# Side-chain changes in a helical minibinder against an ascorbate-specific EIIB component

The surface covered by the binder is made up of a glycine-rich loop, the helix that follows it and neighbouring patches rich in methionine, phenylalanine and leucine. It belongs to the ascorbate-specific PTS system EIIB component from the Terrabacteria group. All structures here are modelled, and every effect on binding is judged from those predictions, not from measurement.

Target sequence: MKQIKPKLKVLTVCGVGMGSSLILKMTVEDALREAKIDAIVEHSDLSSVKSMSPDIIVAQSMHATEVVGYAPVVISITNFLDKEFVKQEALRLLKEQGWISD

Starting binder, 78 residues: SGNELKKKAKKLKKLYRKMQKKKPTDEDFVEFLSAMVDLHEIIEENAEDFSEEEIEEMMELIEEADEILLEKYMELHQ

Co-folded model of the target and the binder:
């Protein structure tokens, strides 16, 4: 795999609580690390996410439709512990975006 | 609806007791977090259907659940 756009900015969006937000952030960090994707992952409030100009948003499913268009890549997640789901969606969507290649 | 709120809250409380086990399983974590998300979503999507007291009570339940979730997650991943 080759990464064409380096140092991707990733924001996680969750409104449930600080603990679940940290878990989601860690899941996304672990997934991208396993995929060997160079990225910086941070938690963001829904109200702040647009102004931060992220490359990728990983959002709690109820917020995913609200953030469509706020980043080129949006991943909707329901199981915040599903590292494999995040990994496979990131690889698929980043390839579609032209930011990684086989 | 108030019925759906009570069902989600009851499910979360039941799973909270499962999370008090010494070694919750990965499935216990998934079910617990899913129940937290479900309760949060019904409140956010239907806030006008509930009193301020009901919302406050449910948000406190979610906050308490969130604290235990993080505590158990960190215990098992250290």
């Amino acid at each position: 795999m080759k990464q064409i756009k380096p140092k991707l900015k990733v924001l996680t969006v969750c409104g449930v609580g600080m603990g679940s937000s940290l878990i989601l952030k860690m899941t996304v960090e672990d997934a991208l690390r396993e995929a060997k994707i160079d990225a910086i992952v941070e938690h963001s409030d829904l109200s702040s996410v647009k102004s931060m100009s992220p490359d990728i948003i990983v959002a709690q499913s109820m917020h995913a439709t609200e953030v469509v268009g706020y980043a080129p890549v949006v991943i909707s997640i329901t199981n915040f512990l599903d590292k494999e789901f995040v990994k496979q969606e990131a690889l698929r969507l980043l390839k579609e975006q032209g930011w990684i290649s086989d | 609806s108030g019925n759906e709120l009570k069902k989600k809250a009851k499910k979360l409380k039941k799973l909270y007791r499962k999370m008090q086990k010494k070694k919750p399983t990965d499935e216990d974590f998934v079910e617990f977090l899913s129940a937290m998300v479900d309760l949060h979503e019904i409140i956010e999507e239907n806030a006008e259907d509930f009193s301020e007291e009901e919302i406050e009570e449910m948000m406190e339940l979610i906050e308490e659940a969130d604290e235990i979730l993080l505590e158990k997650y960190m215990e098992l991943h250290q």

The binder meets the target with its second and third helices. Each variant is built on, and compared with, the best design so far.

## 1. p.Phe29Trp and p.Asp66Leu

Binder Phe29, in the second helix, only grazes target Leu81. Binder Asp66, in the third, lies against target Gly17 and Gly19 and hydrogen bonds to the backbone of Met18, Gly19 and Ser20, as well as to the Ser20 side chain.

The pair is predicted to destabilize the complex severely and is dropped. No reliable pose emerges. Backbone NH groups at the start of a helix suit a carboxylate, and leucine cannot accept their hydrogen bonds, although the bulkier tryptophan may also contribute.

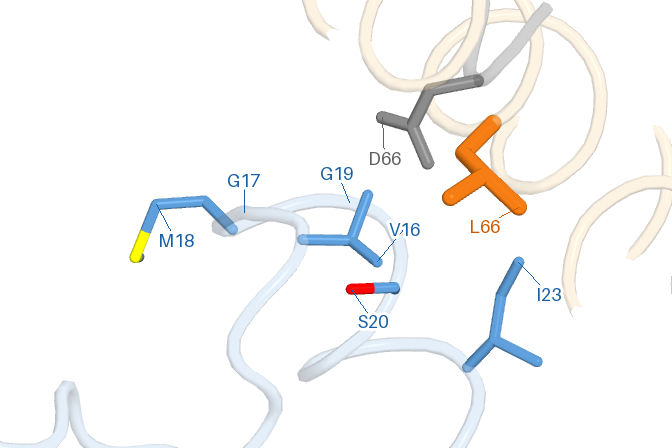
Close-up of p.Asp66Leu beside target Val16 to Ser20 and Ile23, with the old side chain gray, the new one orange and target residues blue. In every panel, a dashed line is a polar contact in that particular model; the text follows the consensus of the predictions, so the two can differ.

## 2. p.Val37Ala and p.Tyr73Pro

Val37, in the binder's second helix, lightly touches target Val16, Gln60 and Phe80. Tyr73, in its third, rests on target Ile23, Met26 and Leu81.

This variant is a poorer predicted binder and is set aside. Ala37 still brushes target Val16 and Gln60, but Pro73 makes no lasting contact, and binder Leu33 leaves target Phe80. New contacts from binder Leu69 to target Gly19 and binder His77 to target Met26 apparently do not compensate. Losing the ring is a plausible cause, though the changes are not separated.

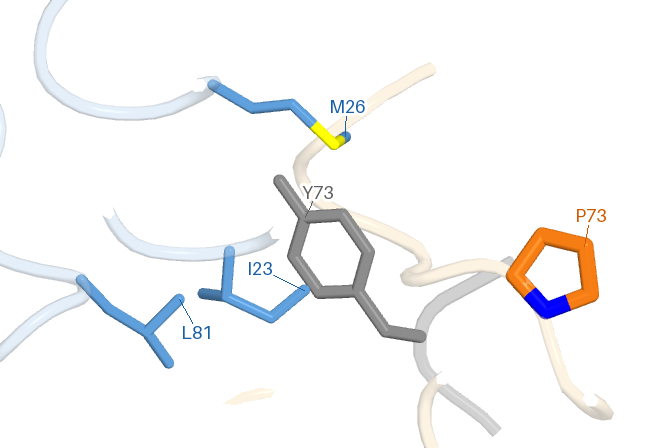
The p.Tyr73Pro change with target Ile23, Met26 and Leu81.

## 3. p.Ile62Leu and p.Tyr73Met

Ile62, in the binder's third helix, has marginal contact with target Val16, while binder Tyr73 covers target Ile23, Met26 and Leu81.

Together the changes are predicted to weaken binding greatly, and neither is kept. The binder cannot be placed with confidence. Flexible methionine may be a poor substitute for a broad, rigid ring, but a role for binder Leu62 cannot be excluded.

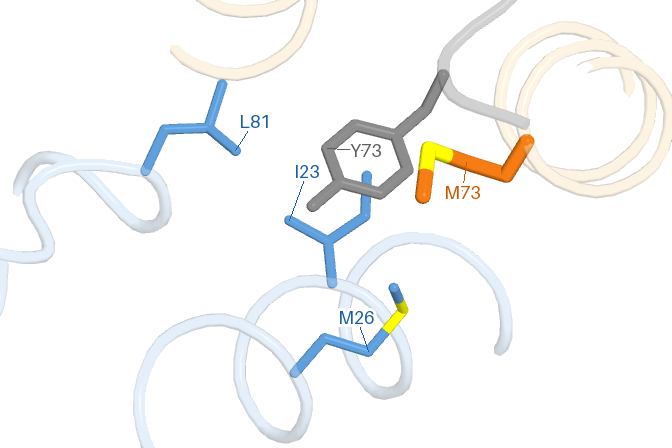
The p.Tyr73Met change with target Ile23, Met26 and Leu81.

## 4. p.Val30Thr and p.Leu69Phe

Binder Val30, early in the second helix, skims target Asn79 and Leu81. Binder Leu69, in the third, sits against target Ser20 and Ile23.

Predicted binding is essentially unchanged, so the starting design stays. Thr30 keeps the light contacts, and Phe69 lies on target Ile23 and Leu81. Binder Leu70 and Met74 gain target Ile23 and Met26, respectively, while binder Met36 and Tyr73 lose target Val16 and Met26. The nonpolar contacts seem to be redistributed without net benefit.

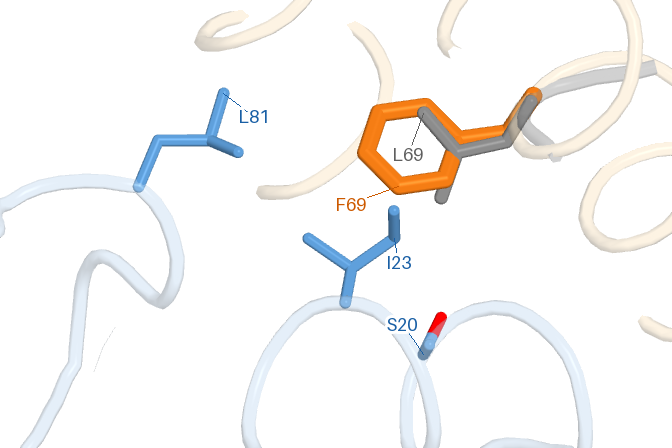
The p.Leu69Phe change with target Ser20, Ile23 and Leu81.

## 5. p.Val30Ser and p.Glu52Pro

Binder Val30 is in slight contact with target Asn79 and Leu81. Glu52, at the start of the binder's third helix, has no consistent target partner.

These changes are predicted to be harmless but bring no gain and are not retained. Ser30 grazes the same residues, and Pro52 stays off the interface. Position 30 appears tolerant of small polar side chains, and proline is often accommodated in a helix's first turn.

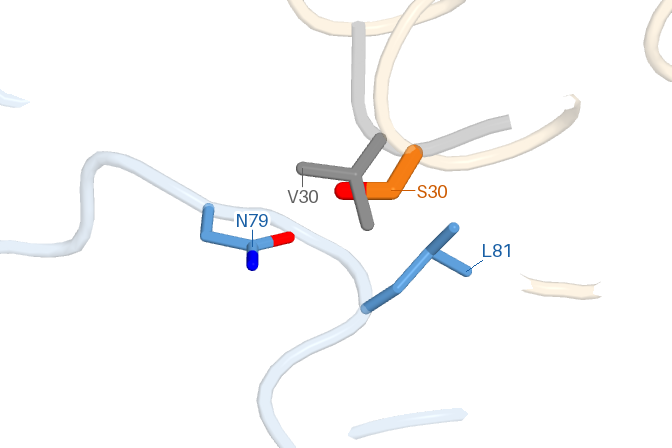
The p.Val30Ser change with target Asn79 and Leu81.

## 6. p.Asp28Glu

Asp28 lies in the binder's second helix and makes no regular contact with the target.

The change is predicted to be neutral and is not adopted. Glu28 also stays clear, as fits a conservative exchange outside the interface. Elsewhere, binder Phe29 settles on target Ile23 and Leu81 and binder Val37 on target Phe80, while binder Met36 leaves target Val16.

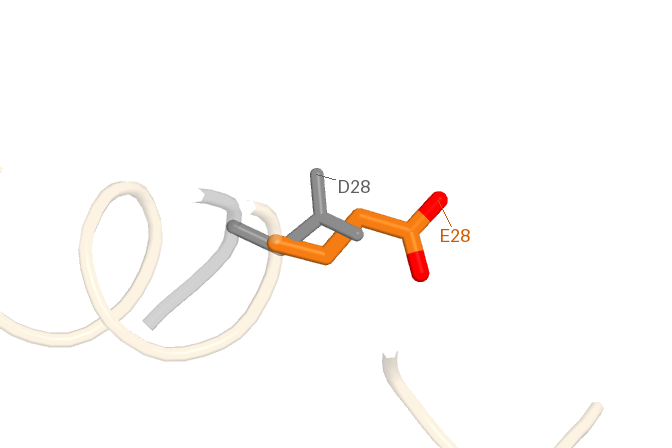
The p.Asp28Glu change, with no target residue near enough to be drawn.

## 7. p.Leu33Asn

Leu33, in the binder's second helix, rests against target Phe80.

Asparagine here is predicted to strengthen binding, and this variant becomes the best design so far. Asn33 keeps the contact with target Phe80 and adds a hydrogen bond to target Gln60. Binder Asp26 and Phe29 now lie on target Leu81, and binder Val37 on target Val16. Binder His40 loses its packing against target Gly15 and Val16, and binder Glu44 leaves target Met62. The likely advantage is that an amide of about leucine's size can satisfy a polar neighbour while still covering the ring.

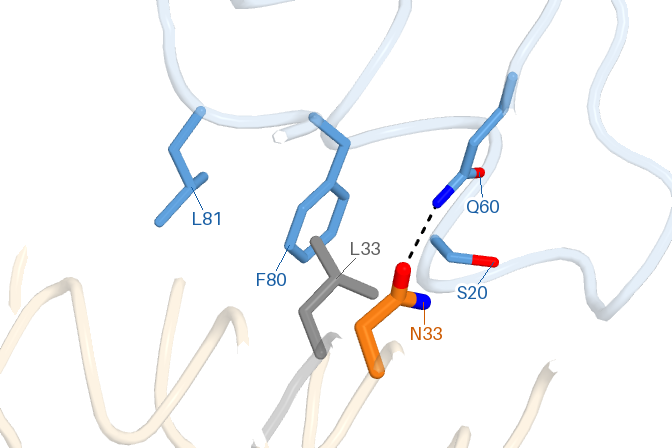
The p.Leu33Asn change with target Ser20, Gln60, Phe80 and Leu81.

## 8. p.Tyr73Ile

In the design carrying Asn33, binder Tyr73 still spans target Ile23, Met26 and Leu81.

Isoleucine is predicted to diminish binding sharply and is discarded. Ile73 touches target Leu22 and Ile23 but reaches neither Met26 nor Leu81. Binder Val37, Asp66 and Leu69 also lose their packing on target Val16, Gly19 and Ile23, respectively. Since this change is made alone, it suggests that hydrophobicity is not enough and that the ring's reach helps seat the whole binder.

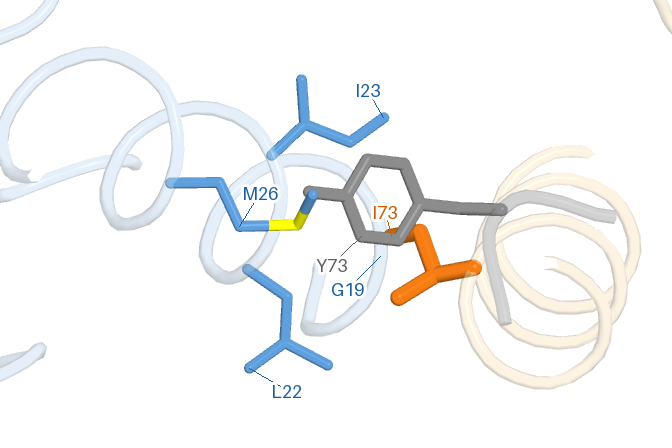
The p.Tyr73Ile change with target Gly19, Leu22, Ile23 and Met26, the old binder overlaid on the new pose.

## 9. p.Glu44His and p.Ile62Lys

Glu44, in the binder's second helix, has no stable target contact at this stage, and binder Ile62 just brushes target Val16.

The variant is neither a better nor a poorer predicted binder and is not pursued. His44 finds no partner, while Lys62 hydrogen bonds to the backbone of target Val16. Binder Val30 gains target Leu81, and binder Met74 gains target Met26. The new hydrogen bond may do little more than repay the cost of immobilizing a lysine.

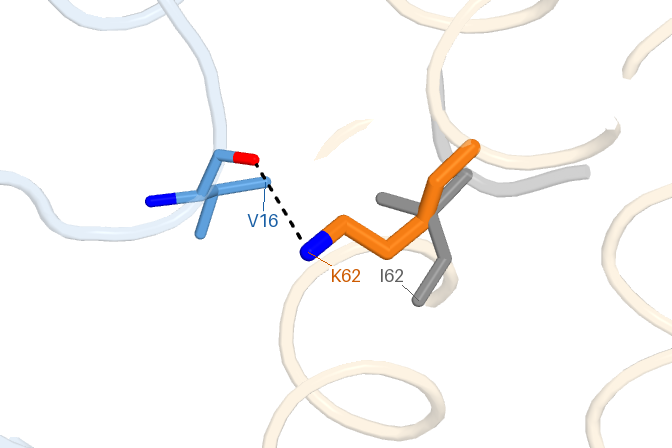
The p.Ile62Lys change with target Val16.

## 10. p.Tyr73Val

The ring of binder Tyr73 bridges target Ile23 and Met26, in a helix, and Leu81, in a loop.

With valine, the design is a far poorer predicted binder, so tyrosine stays. Val73 reaches only target Ile23, and binder Asp66 no longer presses against target Gly19. As with isoleucine, a short branched side chain probably leaves too much of the patch uncovered. The contacts do not explain why the earlier proline variant suffers less.

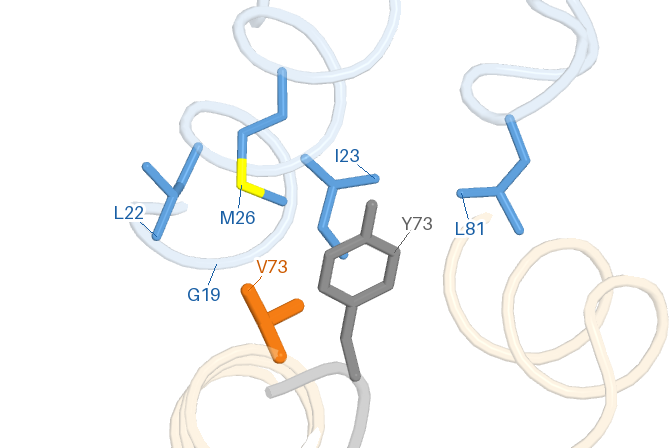
The p.Tyr73Val change with target Gly19, Leu22, Ile23, Met26 and Leu81.

## 11. p.Asp66Met and p.Met74Phe

Binder Asp66 sits against target Gly17 and Gly19 and hydrogen bonds to the target backbone from Met18 to Ser20. Met74, in the binder's third helix, only skims target Met26.

The combination is predicted to be very harmful and is rejected. The complex has no dependable pose. Like leucine, methionine cannot replace the carboxylate's hydrogen bonds, which points toward position 66, although the effect of binder Phe74 is not isolated.

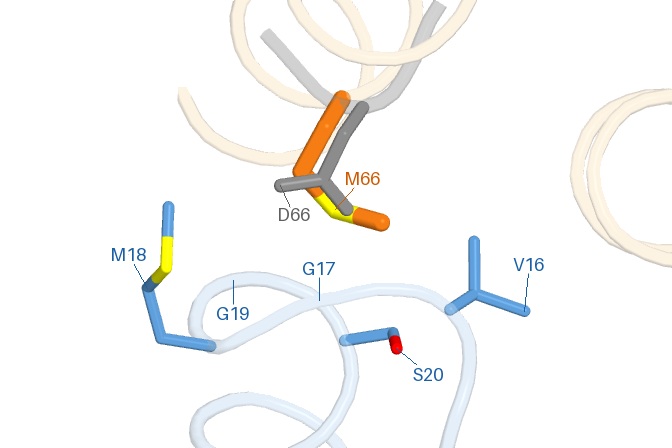
The p.Asp66Met change with target Val16 to Ser20.

## 12. p.Glu41Ala and p.Leu70Gly

Glu41, in the binder's second helix, lies against target Met62. Leu70, in its third, contacts target Gly19 and Leu22.

The two changes are predicted to stabilize the complex and join Asn33 in the best design so far. Ala41 only grazes target Met62, and Gly70 does the same with target Gly19 and Ile23. Binder Asn33 gains a hydrogen bond to target Ser20, and binder His40 meets target Met62. Binder Val30 takes over from Phe29 on target Leu81. Removing bulk may let the helices settle more favorably, but this variant cannot divide the credit.

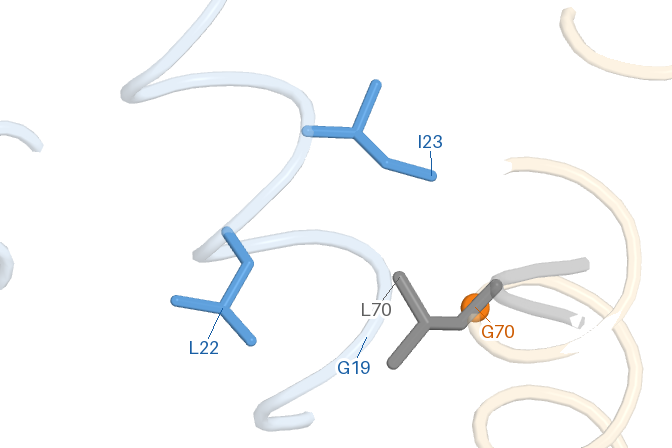
The p.Leu70Gly change with target Gly19, Leu22 and Ile23.

## 13. p.Ala41Glu and p.Met58Lys

Binder Ala41 is in faint contact with target Met62, and Met58, in the binder's third helix, has no regular target partner.

Predicted binding holds level, and the changes are not carried forward. Neither Glu41 nor Lys58 steadily touches the target. Restoring glutamate at no apparent cost hints that Gly70 matters more in the preceding gain, though the accompanying lysine leaves some doubt.

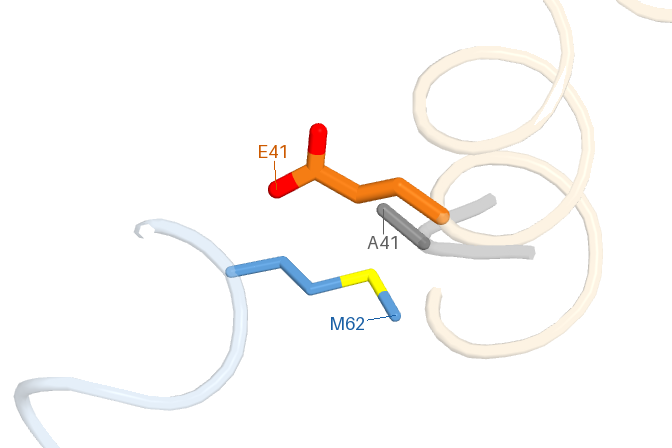
The p.Ala41Glu change with target Met62.

## 14. p.His77Arg

His77, in the binder's C-terminal tail, makes no persistent contact with the target.

Arginine is predicted to be neither helpful nor harmful, and histidine is kept. Arg77 also finds no partner, which probably explains the indifference. Farther away, binder Asp66 picks up a contact with target Val16.

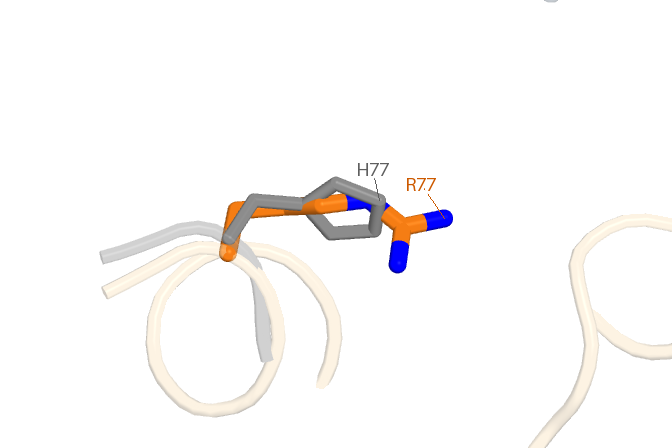
The p.His77Arg change, with no target residue close enough to appear.

## 15. p.Asp26Phe

Asp26, near the start of the binder's second helix, rests on target Leu81.

Phenylalanine is predicted to weaken binding substantially and is not kept. Phe26 still contacts target Leu81, while binder Val30 loses target Phe80. These differences hardly explain so large an effect. The aspartate may stabilize the beginning of its own helix, or the ring may disturb the fit.

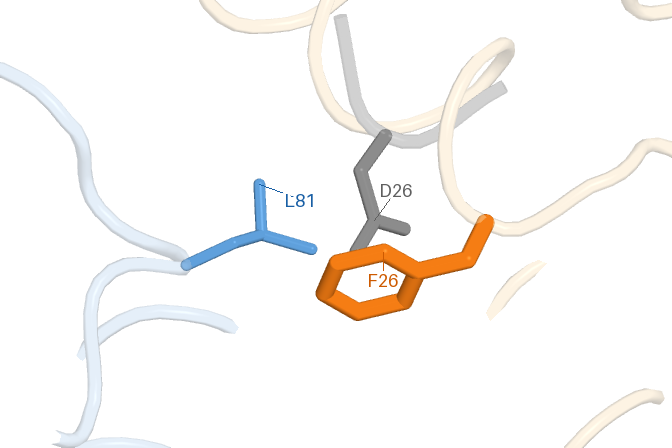
The p.Asp26Phe change with target Leu81.

## 16. p.Glu53Lys

Glu53, early in the binder's third helix, lies outside the interface.

The charge reversal is predicted to leave binding much as it was and is not adopted. Lys53 likewise has no target partner, so its charge probably matters little. Binder Tyr73 loses contact with target Met26 without evident penalty, suggesting that this contact alone does not account for the ring's value.

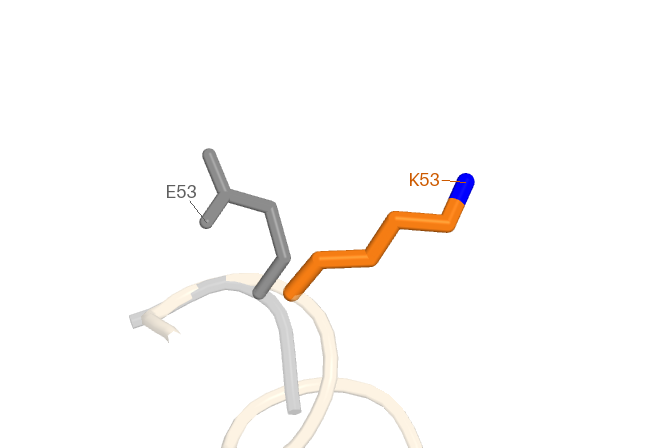
The p.Glu53Lys change, with no target residue within drawing range.

## 17. p.Glu44Asp and p.Asp66Ser

Binder Glu44 now lies near the similarly charged target Glu66. Binder Asp66 contacts target Gly17 and Gly19 and hydrogen bonds to the backbone of Met18, Gly19 and Ser20 and to the Ser20 side chain.

The pair is predicted to diminish binding and is dropped. Asp44 has no lasting contact. Ser66 keeps target Gly17 and the backbone bonds to Met18 and Gly19, but loses those to Ser20. A hydroxyl seems to substitute partly for the carboxylate, which would fit a milder loss than in the leucine and methionine variants. Position 66 is never changed alone, however.

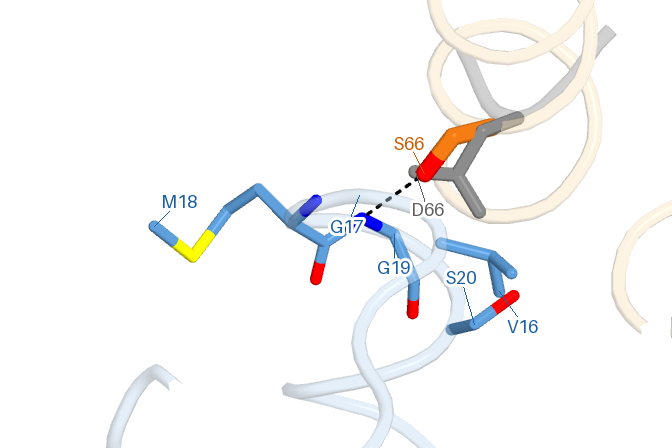
The p.Asp66Ser change with target Val16 to Ser20.

## The final design and what the target favors

The best design overall is variant 12, carrying p.Leu33Asn, p.Glu41Ala and p.Leu70Gly. It is a far better predicted binder than the starting design, and its interface is modelled with confidence.

Final sequence: SGNELKKKAKKLKKLYRKMQKKKPTDEDFVEFNSAMVDLHAIIEENAEDFSEEEIEEMMELIEEADEILGEKYMELHQ

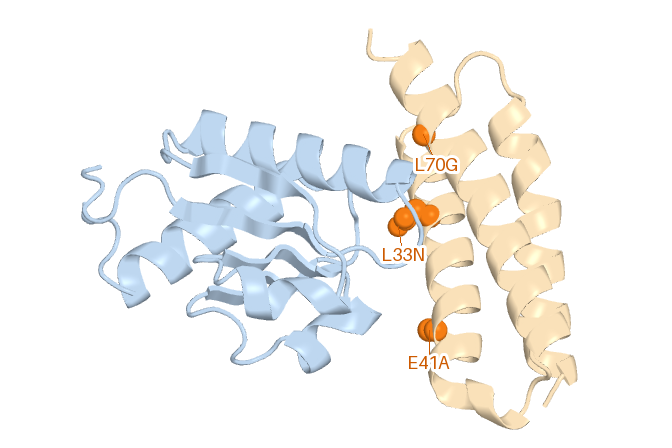
The final complex, with the target pale blue, the binder pale orange and side chains that differ from the start shown as orange spheres.

The predictions favor an aspartate at binder position 66, facing the target backbone from Met18 to Ser20, and a broad aromatic side chain at position 73, where tyrosine covers target Ile23, Met26 and Leu81. At binder position 33 they favor asparagine, which hydrogen bonds to target Ser20 and Gln60 while resting on Phe80. Small residues at binder positions 41 and 70 are favored as a pair, with indirect evidence pointing to Gly70.

Mostly nonpolar contacts surround these positions. Binder Met36, Val37 and His40 cover target Val16, and the latter two also meet target Met62. Binder Val30 lies on target Asn79 to Leu81, binder Leu69 on target Ser20, Ile23 and Phe80, and binder Met74 on target Leu22 and Met26.

The predictions argue against nonpolar residues at binder position 66, against the nonaromatic replacements tried at 73, and against phenylalanine in place of binder Asp26. Changes away from the interface, including a charge reversal, offer no predicted gain.